Client: A tryptophan sits in a loop of this site, with aromatic, aliphatic and acidic side chains on nearby helices. The target is a DUF3795 domain-containing protein, and its partner is a 65-residue minibinder.

The target sequence is: MARSRPNPGRQSLIRNSSSSPKTFSQRRFMEEEIISVCGLLCSSCDIMEATTKKEVAQRIVDWFRKEQDQEVNIEDIKCDGCRGDRTMHWSPDCWILKCCVDDRGLDYCNECADFPCQKLIDWSKESKGYAHALERLKELKRNPS

The starting binder is: SDEDADIFKAAKLIFAPEIKDPEGVRERFAAMTREERVEKIREQAKKYGPRFLLAMYQAYKNLNQ

Predicted starting complex, target first:
């Protein structure tokens, strides 16, 4: 699996460099990966980016209008991540989110005693992206920081 | 919830034809004209809210699937 960062899966290893003077190159390495409760990579998600960049949000609105003949309210194109403000989540009723954060009080599914649970395994088989997300959580559990 | 799974499944099937479709949803949609498909999508978005459309977008942009 190709990794886009020197130390993938260690987003919280903030490189604590954010609070200290850094060279320009080190600052670029300090960009963090944001991983959802289910293992998807939020830091490369257009909807999360759109939350703070209106141009990105407008491009998604334009895509729906042009390609899908649908009108989407630009204010609905937002996501603060699974552990952020729920009113700022694009899918606040996601079953994985509700189970992991609301019911169990966890940051990631791989912290659950039942991980990987059968529902999550079944979900992961629906696409290669979901399978990759589950594998990311398994790898993090094997190599904790 | 079952509702979240159904919404996401529908969105994935519309934009990711390579995903398995044991329930035949893709075949039902393939028989529709573009206008019928647009209206069906609008009906689903009305039923499930804007998250249905965003699930479609995620399936379209998601990761290769």
């Amino acid at each position: 699996m190709a990794r886009s960062r020197p130390n993938p899966g260690r987003q919280s290893l903030i490189r604590n460099s954010s609070s200290s003077p850094k060279t320009f190159s080190q600052r670029r390495f300090m960009e963090e990966e944001i991983i959802s409760v289910c293992g998807l990579l939020c830091s490369s998600c257009d909807i999360m980016e759109a939350t703070t960049k209106k141009e990105v949000a407008q491009r998604i609105v334009d895509w729906f209008r042009k390609e899908q003949d649908q009108e989407v309210n630009i204010e609905d194109i937002k996501c603060d991540g699974c552990r952020g403000d729920r009113t700022m989540h694009w899918s606040p009723d996601c079953w994985i989110l509700k189970c992991c954060v609301d019911d169990r009080g966890l940051d990631y599914c791989n912290e659950c005693a039942d991980f990987p649970c059968q529902k999550l395994i079944d979900w992961s088989k629906e696409s290669k992206g979901y399978a990759h997300a589950l594998e990311r959580l398994k790898e993090l559990k094997r190599n904790p920081s | 919830s079952d509702e979240d799974a159904d919404i996401f499944k529908a969105a994935k099937l519309i934009f990711a034809p390579e995903i398995k479709d044991p329930e035949g949803v893709r075949e039902r949609f393939a028989a529709m004209t573009r206008e019928e498909r647009v209206e069906k999508i609008r009906e689903q978005a009305k039923k499930y809210g804007p998250r249905f459309l965003l699930a479609m977008y995620q399936a379209y942009k998601n990761l290769n699937q």

Consultant: All the structures and binding effects here come from computation, with none measured at the bench. The tryptophan is the target's Trp90, and it faces the binder's fourth helix.

Client: What's R51K, on that helix, likely to do to binding?

Consultant: Likely nothing, so the starting design remains the running best. Arg51 forms a salt bridge with the target's Asp93, whereas lysine rests against neighbouring Pro92. The charge is conserved, and the trade appears even.

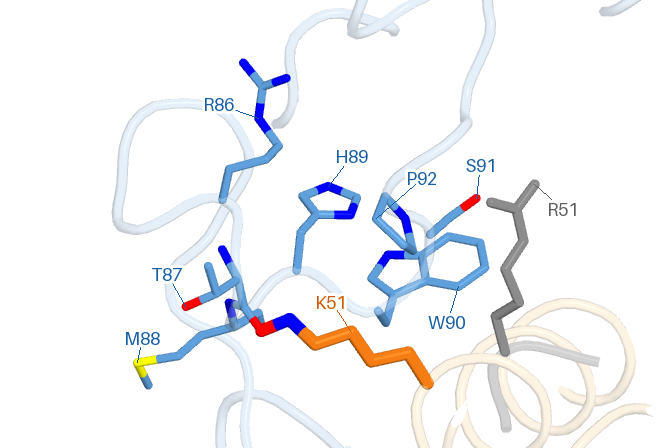
R51K beside target residues Arg86 to Pro92, with the old side chain gray, the new one orange and the target's residues blue. These views use one predicted model apiece and draw its polar contacts as dashes; the text follows the consensus of the predictions, so the two can differ.

Client: Does the Y57R mutant hold on to the target more tightly?

Consultant: Seemingly not; its predicted grip loosens greatly. Tyr57, on helix 4, hydrogen-bonds to the target's Asp46 and nestles among Ile47, Ile60, Trp63 and Phe64. Arginine yields no reliable binding arrangement, probably because its charged tip suits this largely hydrophobic pocket poorly.

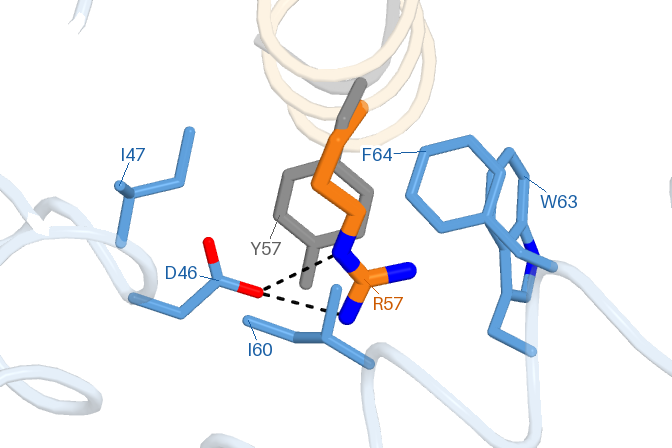
Y57R with the target's Asp46, Ile47, Ile60, Trp63 and Phe64.

Client: Does V38K+Y57V outperform the running best at binding?

Consultant: No, it is predicted to underperform badly, and cannot be placed with confidence. Val38, on helix 3, normally touches the target's Asp69 and bonds through its backbone to Gln70. Valine at 57 lacks tyrosine's reach and hydroxyl, a plausible cause, though V38K may contribute.

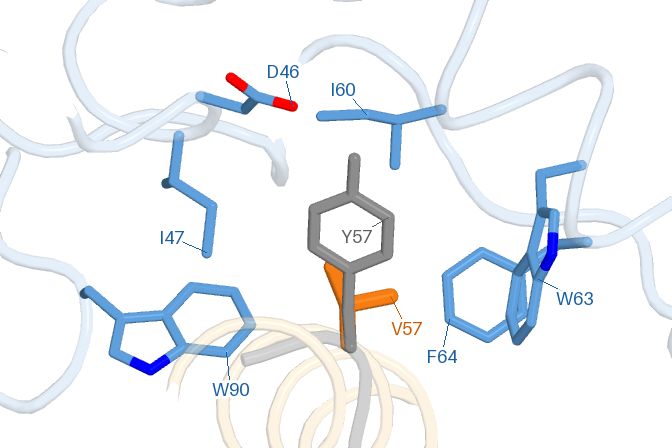
Y57V amid the target's Asp46, Ile47, Trp63, Phe64 and Trp90.

Client: What is the expected affinity change for P50Y+Q58L?

Consultant: None to speak of, and neither is kept. On helix 4, position 50 still meets the target's Asp76, and position 58 still lies against Ile47 and Trp90. With small gains and losses elsewhere, the extra nonpolar surface seems to buy nothing.

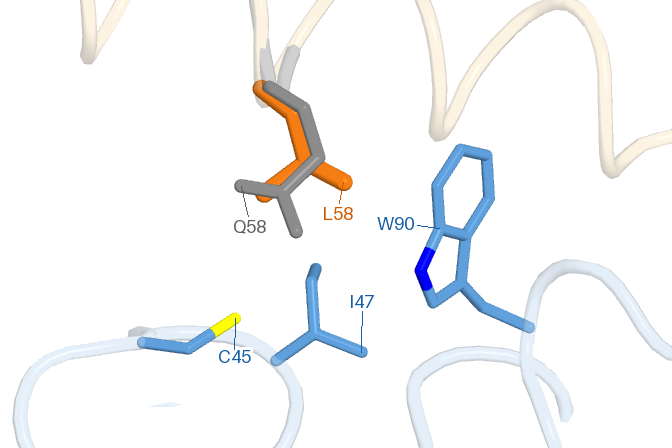
Q58L near the target's Cys45, Ile47 and Trp90.

Client: Should M56N go into the affinity-maturation round?

Consultant: No; it is predicted to undermine binding. Met56 only grazes the target's Gln68, and asparagine gains a hydrogen bond to it, but the binder's Leu54 loses contact with the target's Ile47. Asparagine is a poor helix former, which may cost helix 4 more than the bond repays.

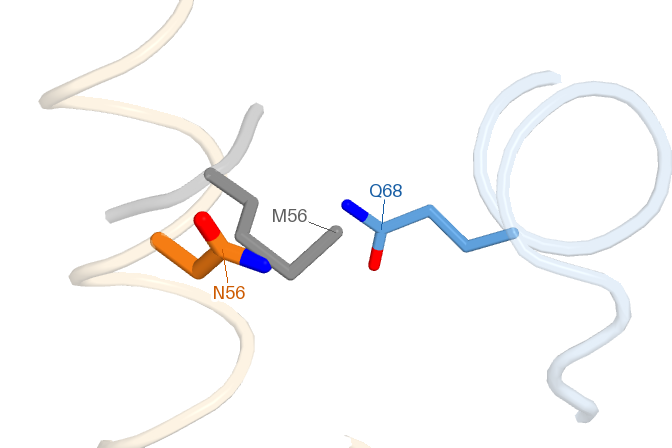
M56N beside the target's Gln68.

Client: Which direction does affinity move with L53Y+K61R?

Consultant: Upward, in the prediction, making this the running best. Tyr53 keeps leucine's packing against the target's Phe64 and Val72, and adds packing and a hydrogen bond with Gln70. Further along helix 4, Arg61 preserves the salt bridge to the target's Asp46. Tyrosine's mix of ring and hydroxyl looks helpful, but the credit cannot be divided.

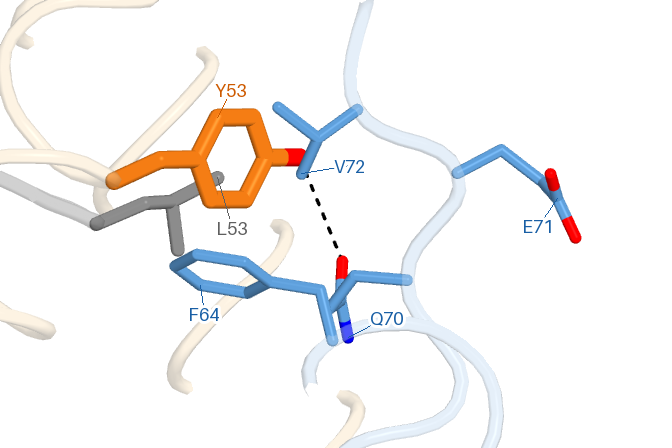
L53Y with the target's Phe64, Gln70, Glu71 and Val72.

Client: What's R34T+M56I likely to do to binding?

Consultant: Likely diminish it. Arg34, on helix 3, hydrogen-bonds to the backbone of the target's Lys66, while the shorter threonine finds no lasting partner. Met56 now lies against the target's Trp63, Phe64 and Gln68, and isoleucine loses Gln68. Reduced reach at either position could be responsible.

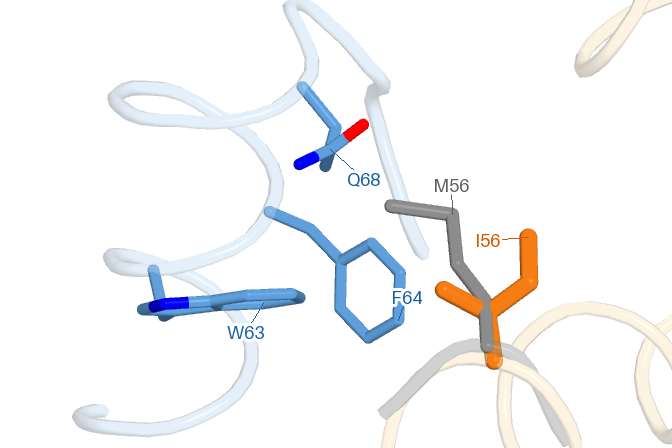
M56I with the target's Trp63, Phe64 and Gln68.

Client: Does R42V hold on more tightly?

Consultant: Seemingly not; the modelled grip loosens. Arg42, on helix 3, engages the target's Asp69 through a salt bridge and a bond to its backbone. Valine can do neither and merely brushes Gln70. The binder's Arg34 takes up a bridge to Asp69, apparently without making up the loss.

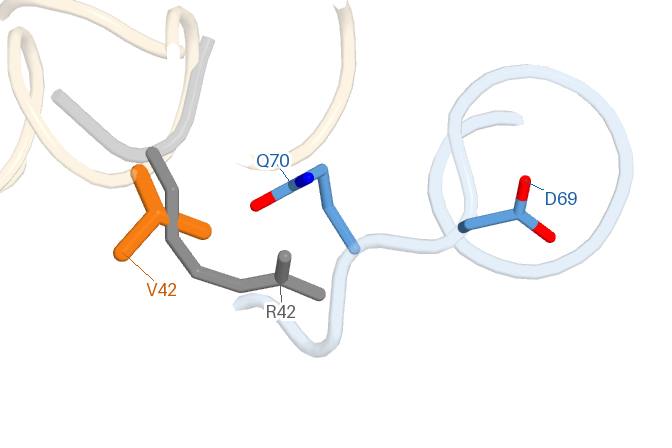
R42V beside the target's Asp69 and Gln70.

Client: Does L54F outperform the running best?

Consultant: No, its computed binding is weaker. Leu54, on helix 4, fits against the target's Ile77 and Trp90. Phenylalanine keeps only Trp90 and the binder shifts position, suggesting that the ring is too bulky for this spot.

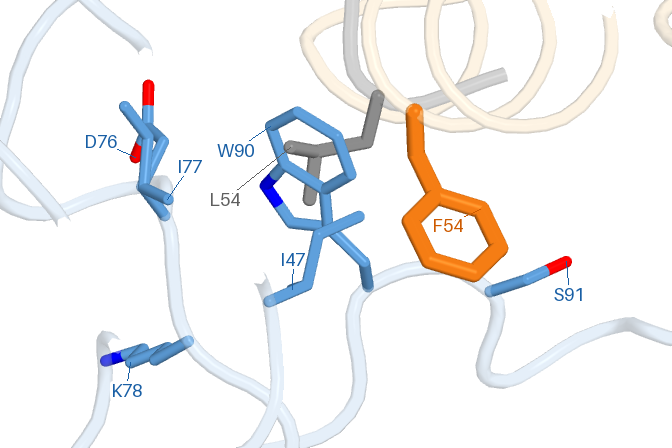
L54F among the target's Ile47, Asp76, Ile77 and Trp90.

Client: What affinity change is expected for E18D?

Consultant: Little or none, so it is left out. Glu18 sits in a binder loop with no persistent target contact, and aspartate scarcely reaches the target's Lys128. Shortening a peripheral side chain while keeping its charge seems to matter little.

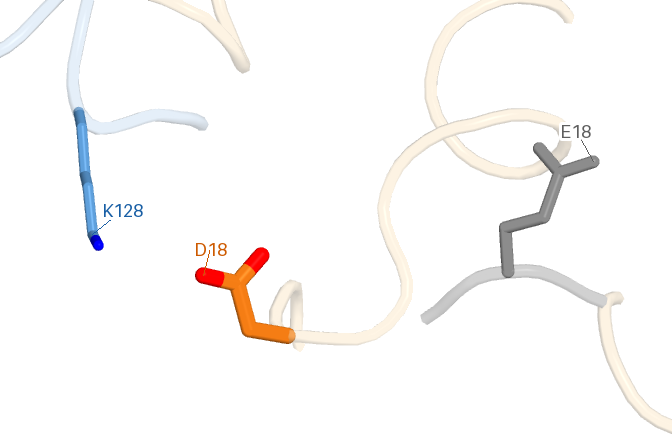
E18D near the target's Lys128, with the old binder overlaid on the new pose.

Client: Should K9R+A10L+R51K go into the maturation round?

Consultant: Yes; it is predicted to boost binding and becomes the running best. Lys51 gives up arginine's bridge to the target's Asp93, stays against Pro92 and bonds to the backbone of His89. Positions 9 and 10, on helix 1, make no steady contact before or after, though the binder's Phe8 now meets Pro92. Since R51K alone is neutral in the starting design, the gain may involve helix 1 or the changed background.

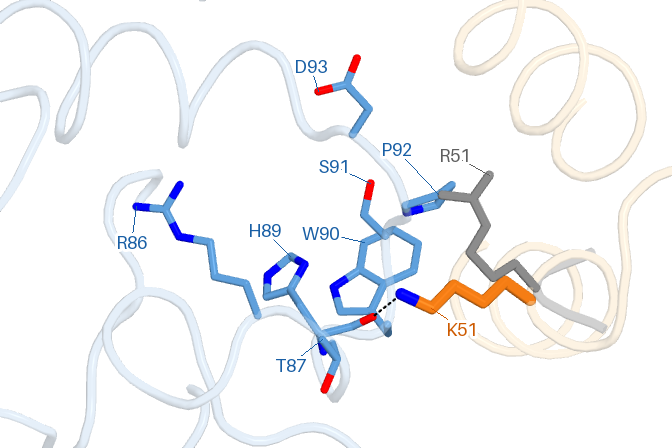
R51K beside the target loop containing His89, Trp90, Pro92 and Asp93.

Client: Which way does affinity move with Y53H?

Consultant: Downward, as modelled. Histidine still touches the target's Phe64 and Val72 and hydrogen-bonds to Gln70, but no longer packs against that glutamine. The binder's Lys51 also loses its bond to the target's His89. Tyrosine's larger ring appears to offer something beyond the hydrogen bond.

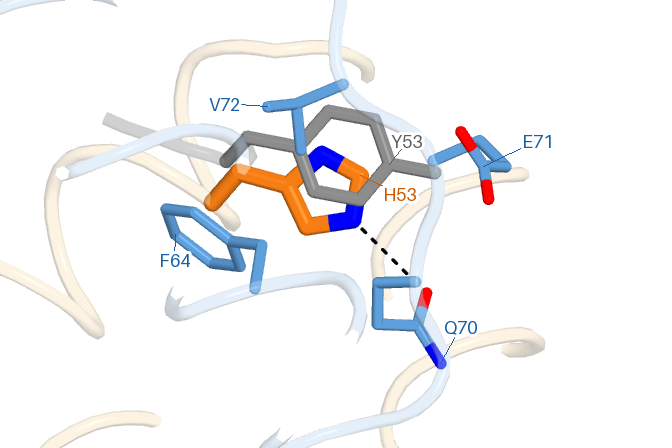
Y53H with the target's Phe64, Gln70, Glu71 and Val72.

Client: What's I41P likely to do to binding?

Consultant: Likely weaken it. Ile41 leans on the target's Gln70, which proline hardly reaches. Proline also lacks the backbone NH that a helix uses, so it may distort helix 3, which could explain why distant contacts rearrange.

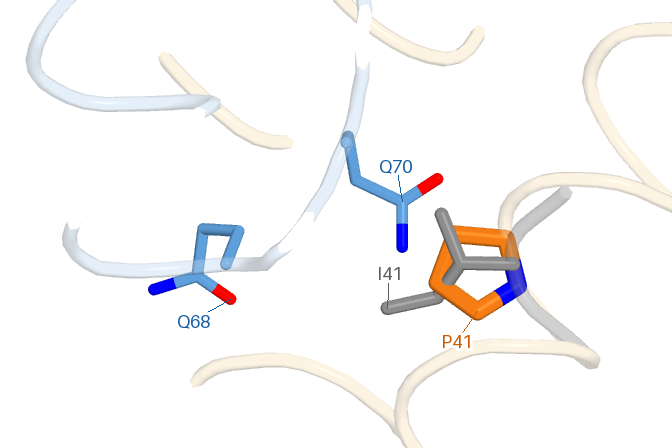
I41P beside the target's Gln68 and Gln70.

Client: Does R34K+Y57I+Q58E grip the target more tightly?

Consultant: Seemingly not; its predicted hold is far looser, with no dependable bound structure. The replacements put at risk Arg34's bridge to the target's Asp69, Tyr57's pocket, and Gln58's packing against the target's Ile47 and Trp90. Losing tyrosine again is suspicious, but a new charge beside those nonpolar residues could also hurt.

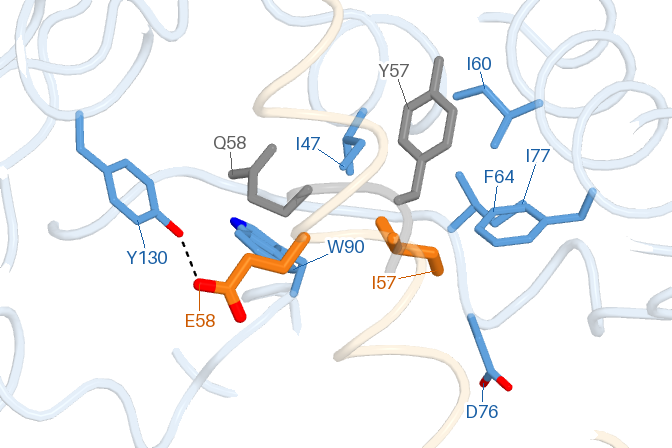
Y57I+Q58E with the target's Ile47, Ile60, Phe64 and Trp90.

Client: Does L54H bind better than the running best?

Consultant: No, it is expected to fall far short. Histidine hydrogen-bonds with the target's Trp90 and still lies against it, but leucine's contact with Ile77 disappears and the binder moves. As with phenylalanine, a ring seems to fit poorly, and burying a polar one may add a further cost.

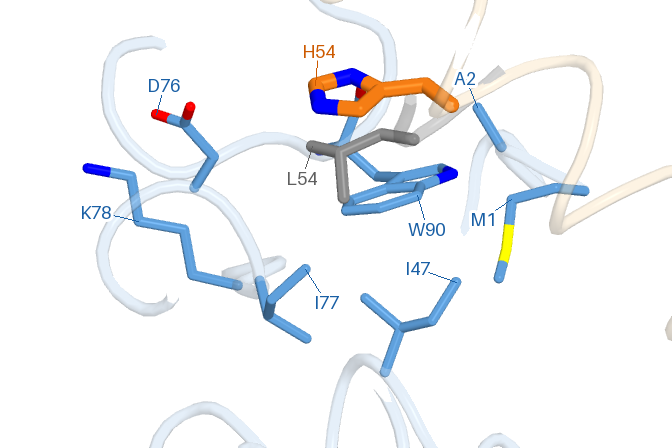
L54H among the target's Ile47, Asp76, Ile77 and Trp90.

Client: What is the expected affinity change for K12R+F15P+R61N?

Consultant: A large decrease, with no trustworthy placement of the binder. In the running best, Lys12 pairs with the target's Glu126, Phe15 touches its Trp63, and Arg61 engages its Ser44 backbone, Cys45 and Asp46. Proline may disrupt helix 1 and asparagine cannot form the Asp46 salt bridge, but no single cause is isolated.

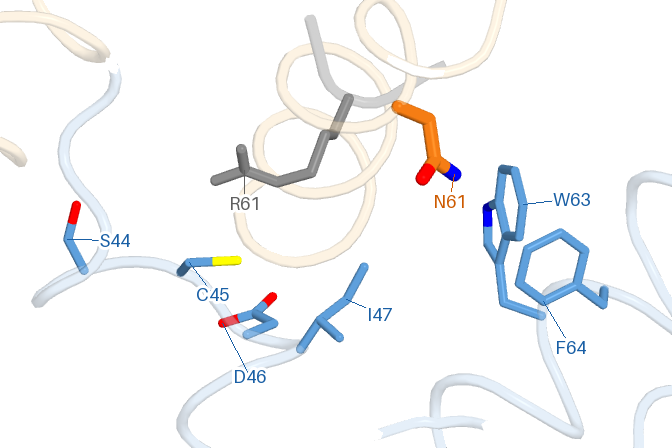
R61N near the target's Ser44, Cys45, Asp46 and Ile47.

Client: Should I14A go into the maturation round?

Consultant: Yes; it is predicted to boost binding greatly, and it is kept. Ile14 has no stable target contact, and alanine only skims the target's Pro92, so direct contacts don't explain the gain. The smaller side chain may let helix 1 settle differently: Arg9 and Leu10 now meet the target's Glu126, while the binder's Asp4 leaves the like-charged Asp93 of the target and bonds to its Gln68.

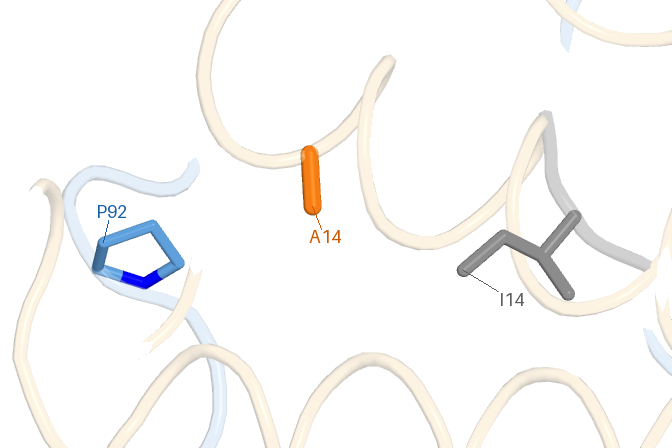
I14A near the target's Pro92, with the old binder overlaid on the new pose.

Client: Which design comes out best overall?

Consultant: That mutant, which carries K9R+A10L+I14A+R51K+L53Y+K61R. Its predicted binding is far better than the starting design's, and its interface is modelled with confidence.

Its sequence is: SDEDADIFRLAKLAFAPEIKDPEGVRERFAAMTREERVEKIREQAKKYGPKFYLAMYQAYRNLNQ

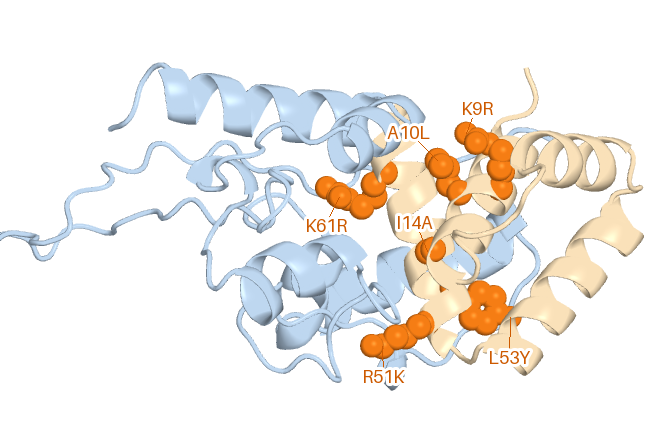
The whole final complex, with the target pale blue, the binder pale orange and the side chains that differ from the start as orange spheres.

Client: So what does this target want from a binder?

Consultant: The predictions favor an interface built on helix 4. Tyr57 fills the hydrophobic pocket while bonding to the target's Asp46, Leu54 fits against the target's Ile77 and Trp90, and Tyr53 spans its Phe64, Gln70 and Val72. Binder positions 50, 51 and 58 seem more tolerant.

Around that core, they favor long, positive side chains facing the target's acids: Arg61 at Asp46, Arg34 and Arg42 near Asp69, and Arg9 at Glu126. They also favor Ile41 against the target's Gln70, and a small alanine at binder position 14.

They argue against replacing Tyr57, putting rings at 54, shortening the side chains at 42, 53 or 56, and introducing proline within helix 3. A new hydrogen bond is no guarantee of improvement, since Asn56 and His54 both gain such bonding while packing is lost and predicted affinity falls.